Q: The target is a CBM-cenC domain-containing protein from an Omnitrophica bacterium.

Target sequence: MRKIILGLVPALMLTAAPAAAEQIVAVNLDDAGTLATLIETDTKIKTEGDGSIRITAAWPVTVPLHDASGLNLDNVKLVYKAQVRSKDLVGKAYLEMWVRVKGQAYFSRGTTSFIEGTNKKWQTIVTPFILQPGQVADQVMLNIIVNGKGTVWVDDIVLEGDPLIPTPK

Starting binder: DYQGQYPYSPEFMKEAFEVYEMLRKAFNKTGSKKKKAFYAEGLDALFQILDKNDPEILKKLKEFVKEELK

This is the structural model for those sequences.
């Protein structure tokens, strides 16, 4: 059995020097990225309701948006969707979902469903995860990857499930 | 049919998930905008380390994250 990772964008080219552990420490100790990066609620730019999440990324980030636990799901195509906008985004933003099945973690990344540049209209981005019969997920964690720099707004985060039809073979 | 762990070993993914959980929980717990940004950058580091599929680098990230979250 093979598992499909929907994709990784190699933003690590600048940080992939031979001493990766040292570079991880340097990134975290060099607060220039932290001081420039901001994740907050935007009450003006939103679809409806209380607001959207605005991510002003000076460096690539992965932002946790929601965690659903206590689940008992299998035999279903999970579809994680969100509404997004962008401003001056150099790079791509797309969804990531982690799924825990019988103590094992899996993920999918919607690298073909992305936003970039400046897009002032809300658009839907997605990533799916198929749970076969017997692949019982107890937890799903919903993230957005901003693999670049710029501003991204996220709103209307939805996890849907489309039942599979078992194949009798 | 494919999602989520190939080409990574179950042991590698278990360690990766532990790091992910530490950072995600810290991100959700803090009210500090600086710390939220820091943890989100840490999650990007994990994302990049997954692409490299290197257990030694992952172990070093785990140690760093544990120390940072003391």
């Amino acid at each position: 059995m093979r598992k499909i990772i929907l994709g990784l964008v190699p933003a690590l080219m600048l940080t992939a020097a031979p001493a990766a552990a040292e570079q991880i420490v340097a990134v975290n100790l060099d607060d220039a990225g932290t001081l420039a990066t901001l994740i907050e609620t935007d009450t003006k730019i939103k679809t409806e309701g209380d607001g959207s999440i605005r991510i002003t990324a000076a460096w690539p980030v992965t932002v946790p948006l929601h965690d659903a636990s206590g689940l008992n799901l299998d035999n279903v195509k999970l579809v994680y969707k969100a509404q997004v906008r962008s401003k001056d985004l150099v790079g791509k933003a797309y969804l990531e979902m982690w799924v825990r099945v019988k103590g094992q973690a899996y993920f999918s990344r919607g690298t073909t469903s992305f936003i970039e540049g400046t897009n002032k209209k809300w658009q839907t981005i997605v990533t799916p995860f198929i749970l076969q019969p017997g692949q019982v997920a107890d937890q799903v964690m919903l993230n957005i990857i901003v693999n670049g720099k710029g501003t991204v707004w996220v709103d209307d985060i939805v996890l849907e499930g489309d039942p599979l039809i078992p194949t009798p073979k | 049919d494919y999602q989520g762990q190939y080409p990574y070993s179950p042991e590698f993914m278990k360690e990766a998930f532990e790091v992910y959980e530490m950072l995600r929980k810290a991100f959700n717990k803090t009210g500090s905008k600086k710390k939220k940004a820091f943890y989100a950058e840490g999650l990007d580091a994990l994302f990049q380390i997954l692409d490299k599929n290197d257990p030694e680098i992952l172990k070093k990230l785990k140690e760093f994250v544990k120390e940072e979250l003391k």

A: Every structure and every effect of a sequence change here is computed, not measured.

Q: Binder Phe27 rests against target Ile39, Val63 and Pro64. Does F27Y improve or worsen binding?

A: Neither; the prediction looks neutral, so the starting design remains the incumbent. The binder shifts, Tyr27 keeps only Pro64, and binder Phe47 picks up target Tyr94, perhaps compensating.

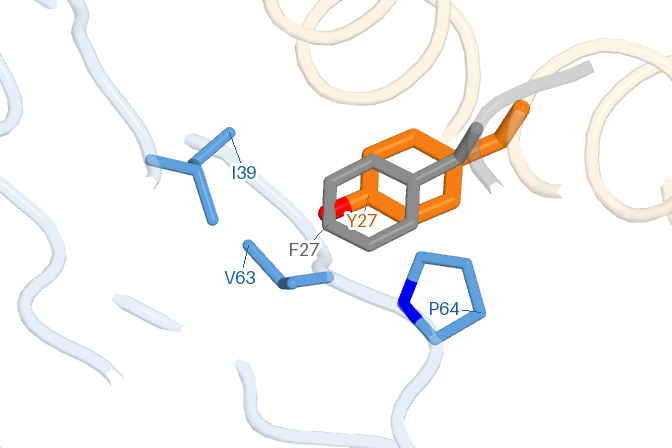
F27Y beside target Ile39, Val63 and Pro64, with the old side chain gray, the new one orange and target residues blue. These views use one predicted model apiece and draw its polar contacts as dashes; some don't hold up in repeat predictions, and the text doesn't count them.

Q: Binder Ala40 touches target Val61 and forms a backbone hydrogen bond with Thr62. What happens with A40V?

A: Predicted binding falls sharply, and the binder has no reliable placement. Where backbones approach this closely, a branched side chain probably lacks room.

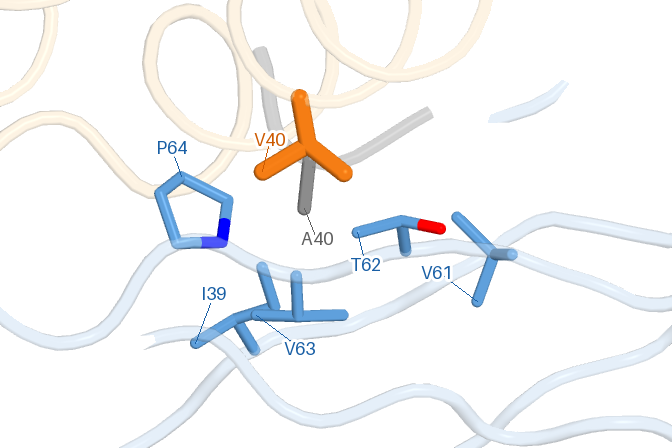
A40V near target Val61 and Thr62.

Q: Binder Lys52 has no stable target contact. Predict the consequence of K52Y.

A: Much weaker engagement is expected. The binder docks differently, with Tyr52 against target Val9, Thr62 and Trp98. An exposed aromatic ring may encourage a competing, poorer arrangement.

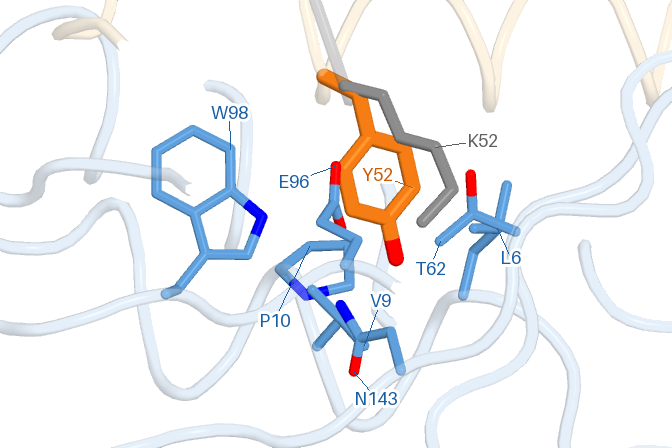
K52Y near target Val9, Thr62 and Trp98, with the old binder overlaid on the new pose.

Q: Binder Leu43 lies against target Thr62 and Pro64. What is expected from L43W?

A: Greatly diminished binding is predicted, with no trustworthy docking. Tryptophan is probably too bulky for the space leucine fills.

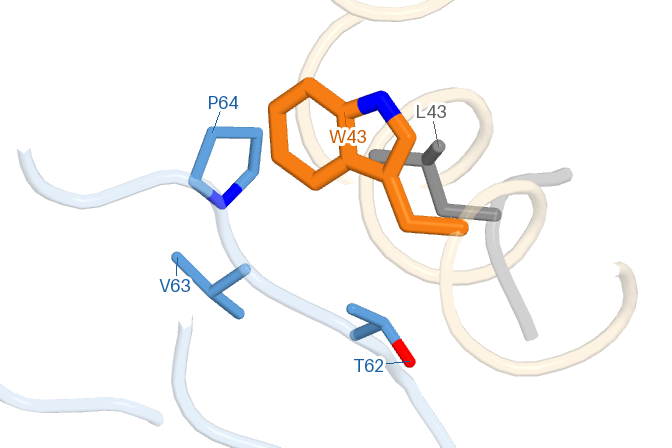
L43W, overlaid on the earlier pose, near target Thr62 and Pro64.

Q: Binder Gly4 hydrogen-bonds to target Phe107, backbone to backbone, while binder Phe38 has no lasting contact. Do G4W and F38W leave binding unchanged?

A: Yes, roughly, in the prediction, and neither is kept. Trp4 trades the bond for contact with target Phe129 and Ile130; Trp38 finds no partner. The shifted binder also gains a salt bridge from its Asp51 to target Arg109, so gains and losses may cancel.

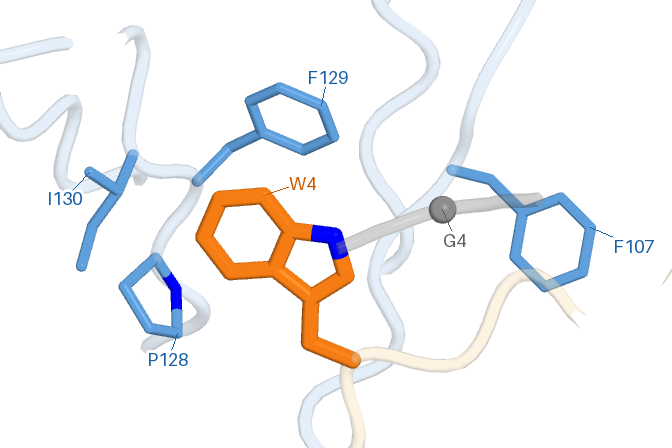
G4W near target Phe129 and Ile130, with the old binder overlaid on the new pose.

Q: Binder Asp44 sits against target Pro60 and Val61. Does D44L help or hurt?

A: It hurts predicted binding badly. The binder relocates, and Leu44 meets target Leu6 and Leu8. Replacing a charge with a greasy side chain may favor this other hydrophobic patch.

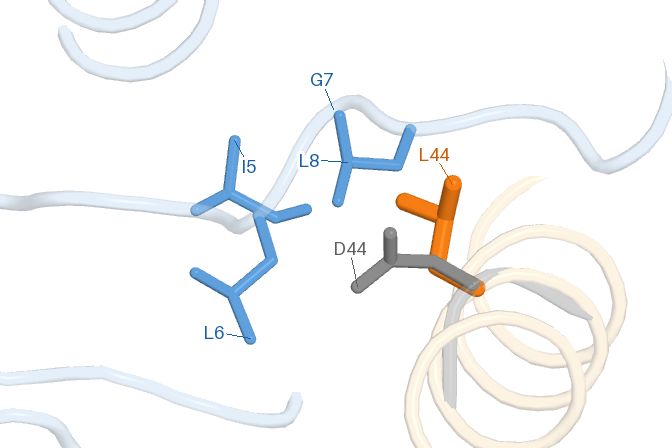
D44L near target Leu6 and Leu8, with the old binder overlaid on the new pose.

Q: Binder Gln5 has no regular partner, and binder Tyr8 leans on target Phe107. What happens with Q5R and Y8E?

A: Modelled binding stays about level, and the incumbent stands. Glu8 loses the aromatic contact, Arg5 only grazes Phe107, and a shift lets binder Glu41 hydrogen-bond to target Trp59. Tyr8 seems dispensable in this combination.

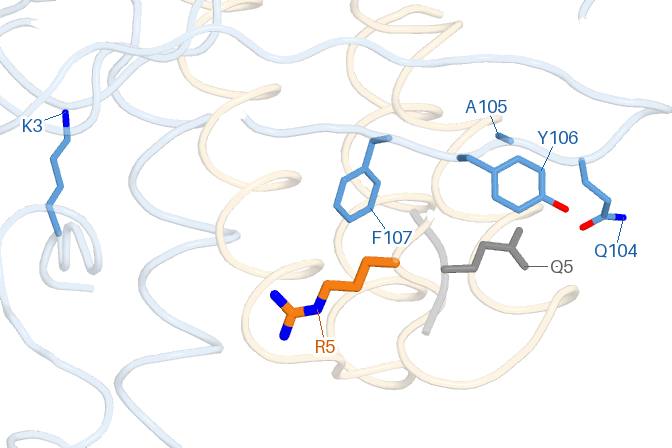
Q5R near target Tyr106 and Phe107.

Q: Back at binder Leu43, against target Thr62 and Pro64, predict the effect of L43M.

A: Weaker engagement is predicted. Met43 touches the same residues, though the binder moves. The contacts don't explain the loss; leucine's shape may simply fit better.

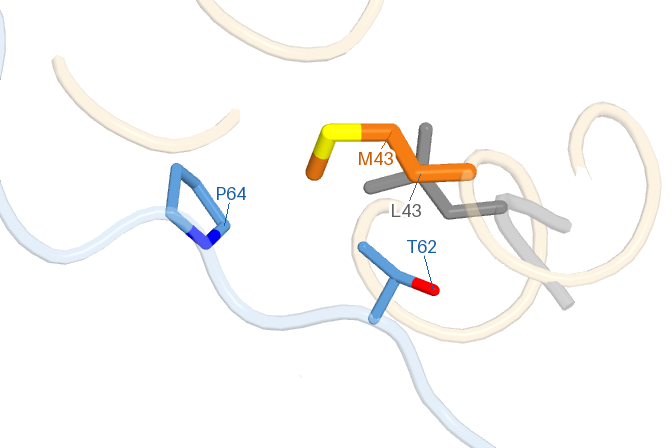
L43M beside target Thr62 and Pro64.

Q: What is expected from Q5H with A40L, changing the binder's unengaged Gln5 and its Ala40, tucked against target Val61 and Thr62?

A: Far poorer predicted binding, without a dependable placement. Crowding at position 40 would agree with A40V, although the two swaps aren't separated here.

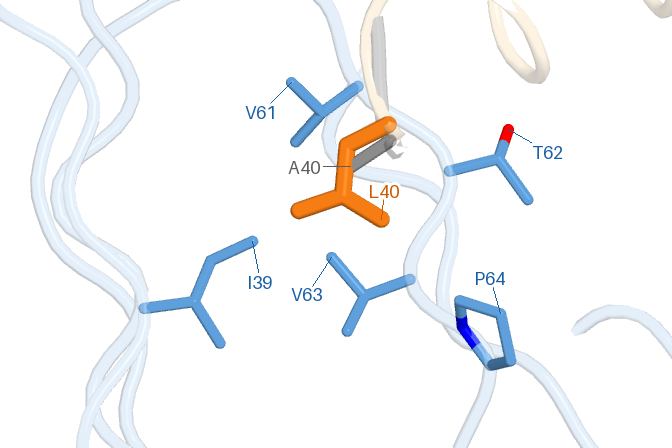
A40L, overlaid on the earlier pose, near target Val61 and Thr62.

Q: Neither Gln5 nor Asp51 of the binder holds a steady contact. Do Q5S and D51M leave binding unchanged?

A: No, predicted binding goes up, and this variant becomes the incumbent. Ser5 brushes target Ala105 and Tyr106, while Met51 stays unengaged. Such light contact doesn't explain the gain, and neither swap can be credited alone.

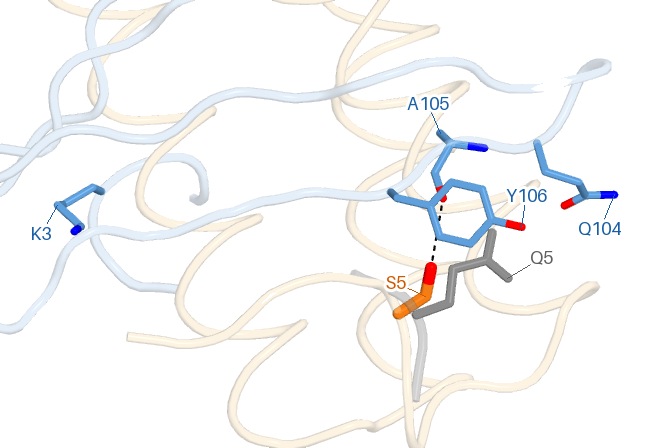
Q5S near target Ala105 and Tyr106.

Q: Binder Leu50 contacts target Trp98 and Phe107, and binder Leu61 skims target Met1. Do L50P and L61M improve or worsen binding?

A: They worsen it greatly in the prediction, leaving the docking uncertain. Proline lacks a backbone amide hydrogen and probably disrupts the binder's second helix, though L61M may contribute.

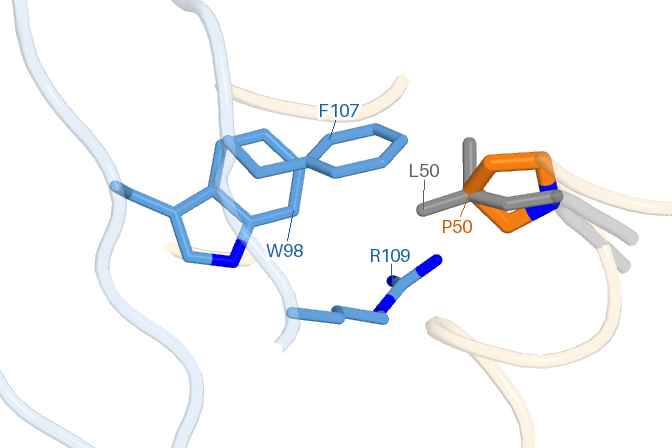
L50P, overlaid on the earlier pose, near target Trp98 and Phe107.

Q: Binder Arg24 forms a salt bridge with target Asp67 and touches Pro64 and Met141. Binder Ala37 meets target Thr37. What happens with R24Q and A37D?

A: Expected binding drops steeply. The binder settles differently, and neither new residue holds the target. Losing the charge pair or putting a carboxylate into a close contact could each be responsible.

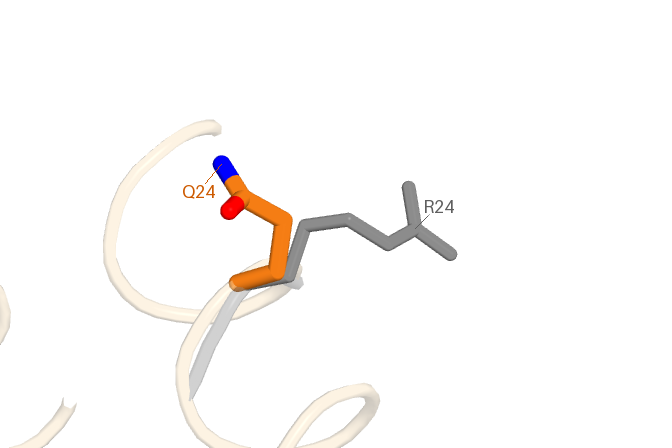
R24Q, with the old binder overlaid on the new pose and no target residue close enough to draw.

Q: Binder Gly4 has its backbone bond to target Phe107, and binder Glu41 lightly touches target Thr37, Trp59, Pro60 and Val61. Predict the consequence of G4T with E41R.

A: Stronger engagement is predicted, making this the incumbent. Arg41 lies against target Gly33, Thr34 and Trp59, hydrogen-bonding to Thr34. Thr4 only grazes the target, but binder Gln3 leaves target Phe129 and Ile130 to pair backbones with Arg109. Arginine's reach, the rearranged loop or both may help.

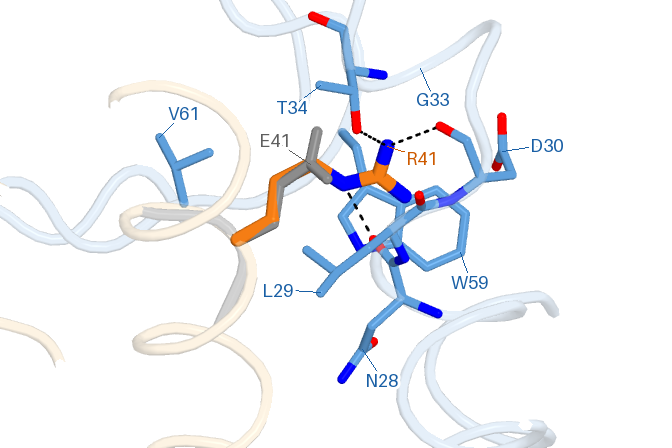
E41R near target Gly33, Thr34 and Trp59, with the old binder overlaid on the new pose.

Q: Binder Phe38 now touches target Leu29, while binder Leu43 still meets target Thr62 and Pro64. What is expected from F38M with L43I?

A: Much diminished binding is computed. Met38 loses Leu29, and Ile43 keeps its partners. Elsewhere, binder Met13 loses target Phe107 and binder Phe17 loses target Trp98. Either swap might disturb the helices' fit.

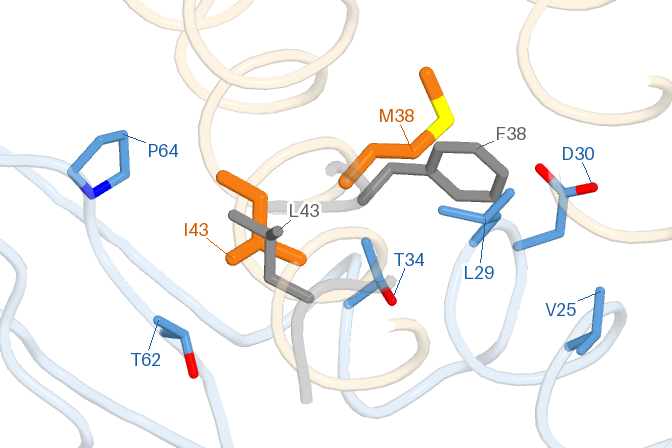
F38M and L43I near target Leu29, Thr62 and Pro64.

Q: Binder Phe27 covers target Ile39, Val63 and Pro64, and binder Ala40 adjoins target Val61 and Thr62. Do F27K and A40S leave binding unchanged?

A: No, predicted binding plunges, and no convincing placement emerges. Lysine's charge probably suits that hydrophobic patch poorly, but serine may share the blame.

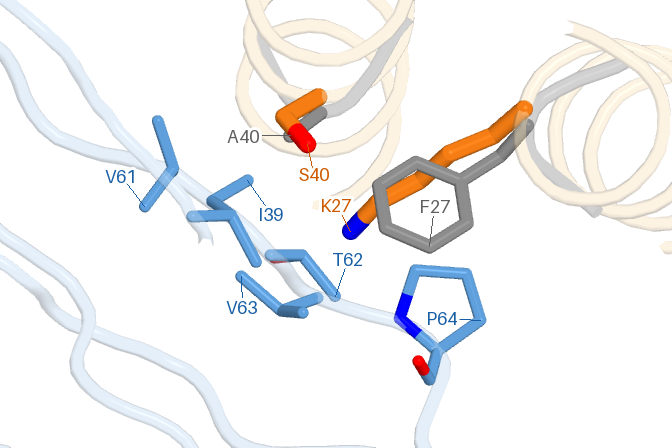
A40S and F27K, overlaid on the earlier pose, near target Ile39, Val61, Thr62, Val63 and Pro64.

Q: Binder Tyr8 touches target Phe107, and binder Phe47 lies against target Arg109, Ile145 and Asn147. Do Y8L and F47P help or hurt?

A: They hurt modelled binding severely. Leu8 loses contact, Pro47 only skims target Trp98 and Arg109, and the binder's opening loop rearranges. Since Tyr8 was replaceable earlier, I suspect proline, which removes a ring and strains the helix.

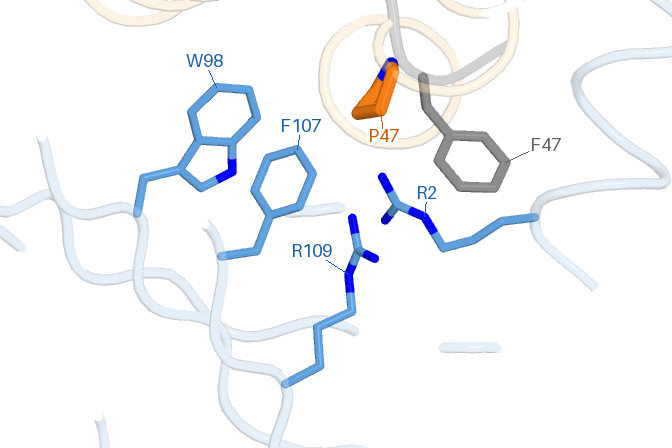
F47P near target Trp98 and Arg109, with the old binder overlaid on the new pose.

Q: Binder Leu50 rests on target Trp98 and Phe107. What happens with L50T?

A: Predicted binding increases, and this variant takes over as incumbent. Thr50 gives up Trp98, keeps Phe107 and hydrogen-bonds to target Arg109, while binder Gln48 gains a hydrogen bond to target Asn147. Threonine's methyl and hydroxyl seem suited to this border between aromatic and charged surfaces.

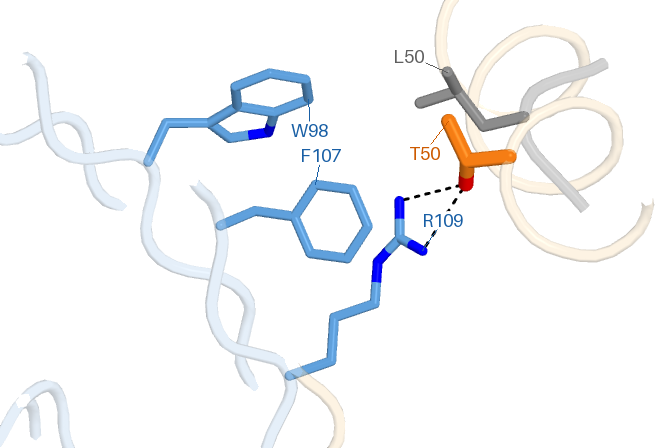
L50T beside target Trp98, Phe107 and Arg109.

Q: Binder Phe17 nestles among target Trp98, Arg100, Ala105 and Met141. Predict the effect of F17Y.

A: Little change in engagement is expected, so phenylalanine stays. Tyr17 keeps the same neighbors, suggesting that the ring does the work and the hydroxyl adds little.

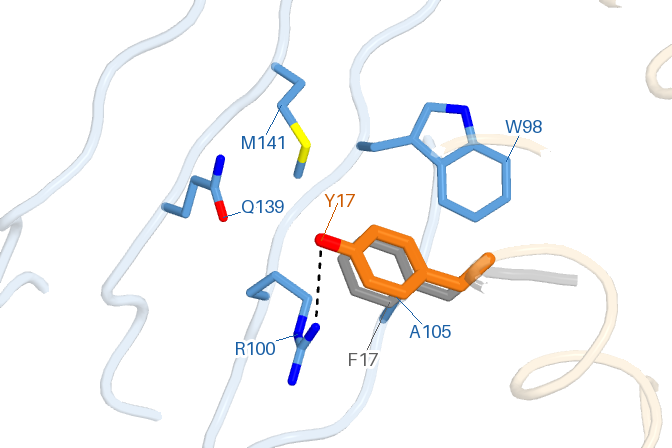
F17Y among target Trp98, Arg100, Ala105 and Met141.

Q: Binder Ala40 still meets target Val61 and Thr62, and binder Leu58 has no stable contact. What is expected from A40S with L58Y?

A: Diminished binding is predicted. The binder shifts, though Ser40 preserves alanine's contacts, including the backbone bond, and Tyr58 stays unengaged. The contacts don't reveal which swap is costly.

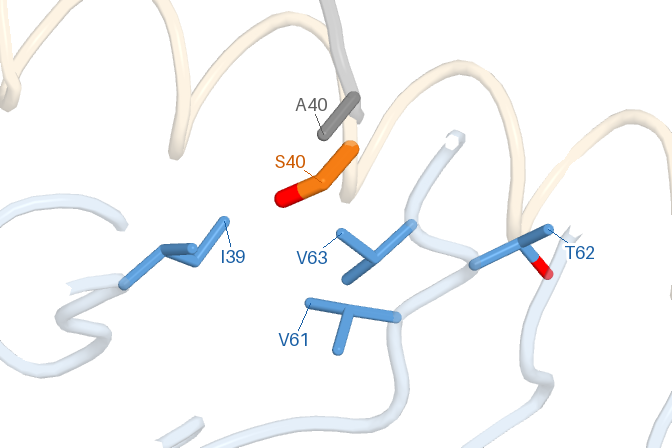
A40S beside target Val61 and Thr62.

Q: Which design comes out best?

A: The one carrying G4T, Q5S, E41R, L50T and D51M. Its interface is confidently modelled, and its predicted binding is far better than the starting design's.

Final binder: DYQTSYPYSPEFMKEAFEVYEMLRKAFNKTGSKKKKAFYARGLDALFQITMKNDPEILKKLKEFVKEELK

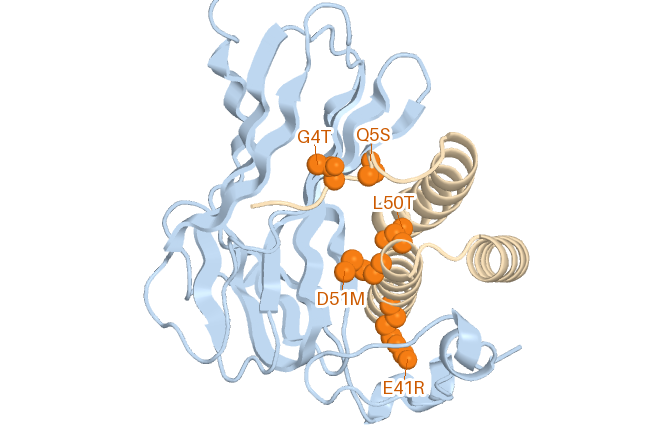
The final complex, with the target pale blue, the binder pale orange and changed side chains as orange spheres.

Q: What does this target want from a binder?

A: The predictions favor hydrophobic coverage of its strands. Binder position 17 takes phenylalanine or tyrosine against target Trp98 and Met141, flanked by binder Met13 and Tyr20. Position 27 takes either ring near target Pro64, and binder Phe47 covers target Ile145. Beside target Thr62, fit looks tight: alanine is preferred at binder position 40 and leucine at 43.

Polar contacts surround this core. Binder Arg24, Lys33 and Lys34 pair with target Asp67, Glu40 and Asp30, and the binder's opening loop bonds to the backbone of target Phe107 and Arg109. Threonine at binder position 50, bonding to target Arg109, is the only gain traced to a single swap. Thr4 with Arg41, and Ser5 with Met51, are supported only as pairs.

The predictions argue against extra bulk at binder positions 40 and 43, and against leucine at 44 or tyrosine at 52, which redirect docking. On evidence from paired swaps, they also disfavor proline in the second helix, lysine at 27, and losing Arg24 while adding a charge at 37.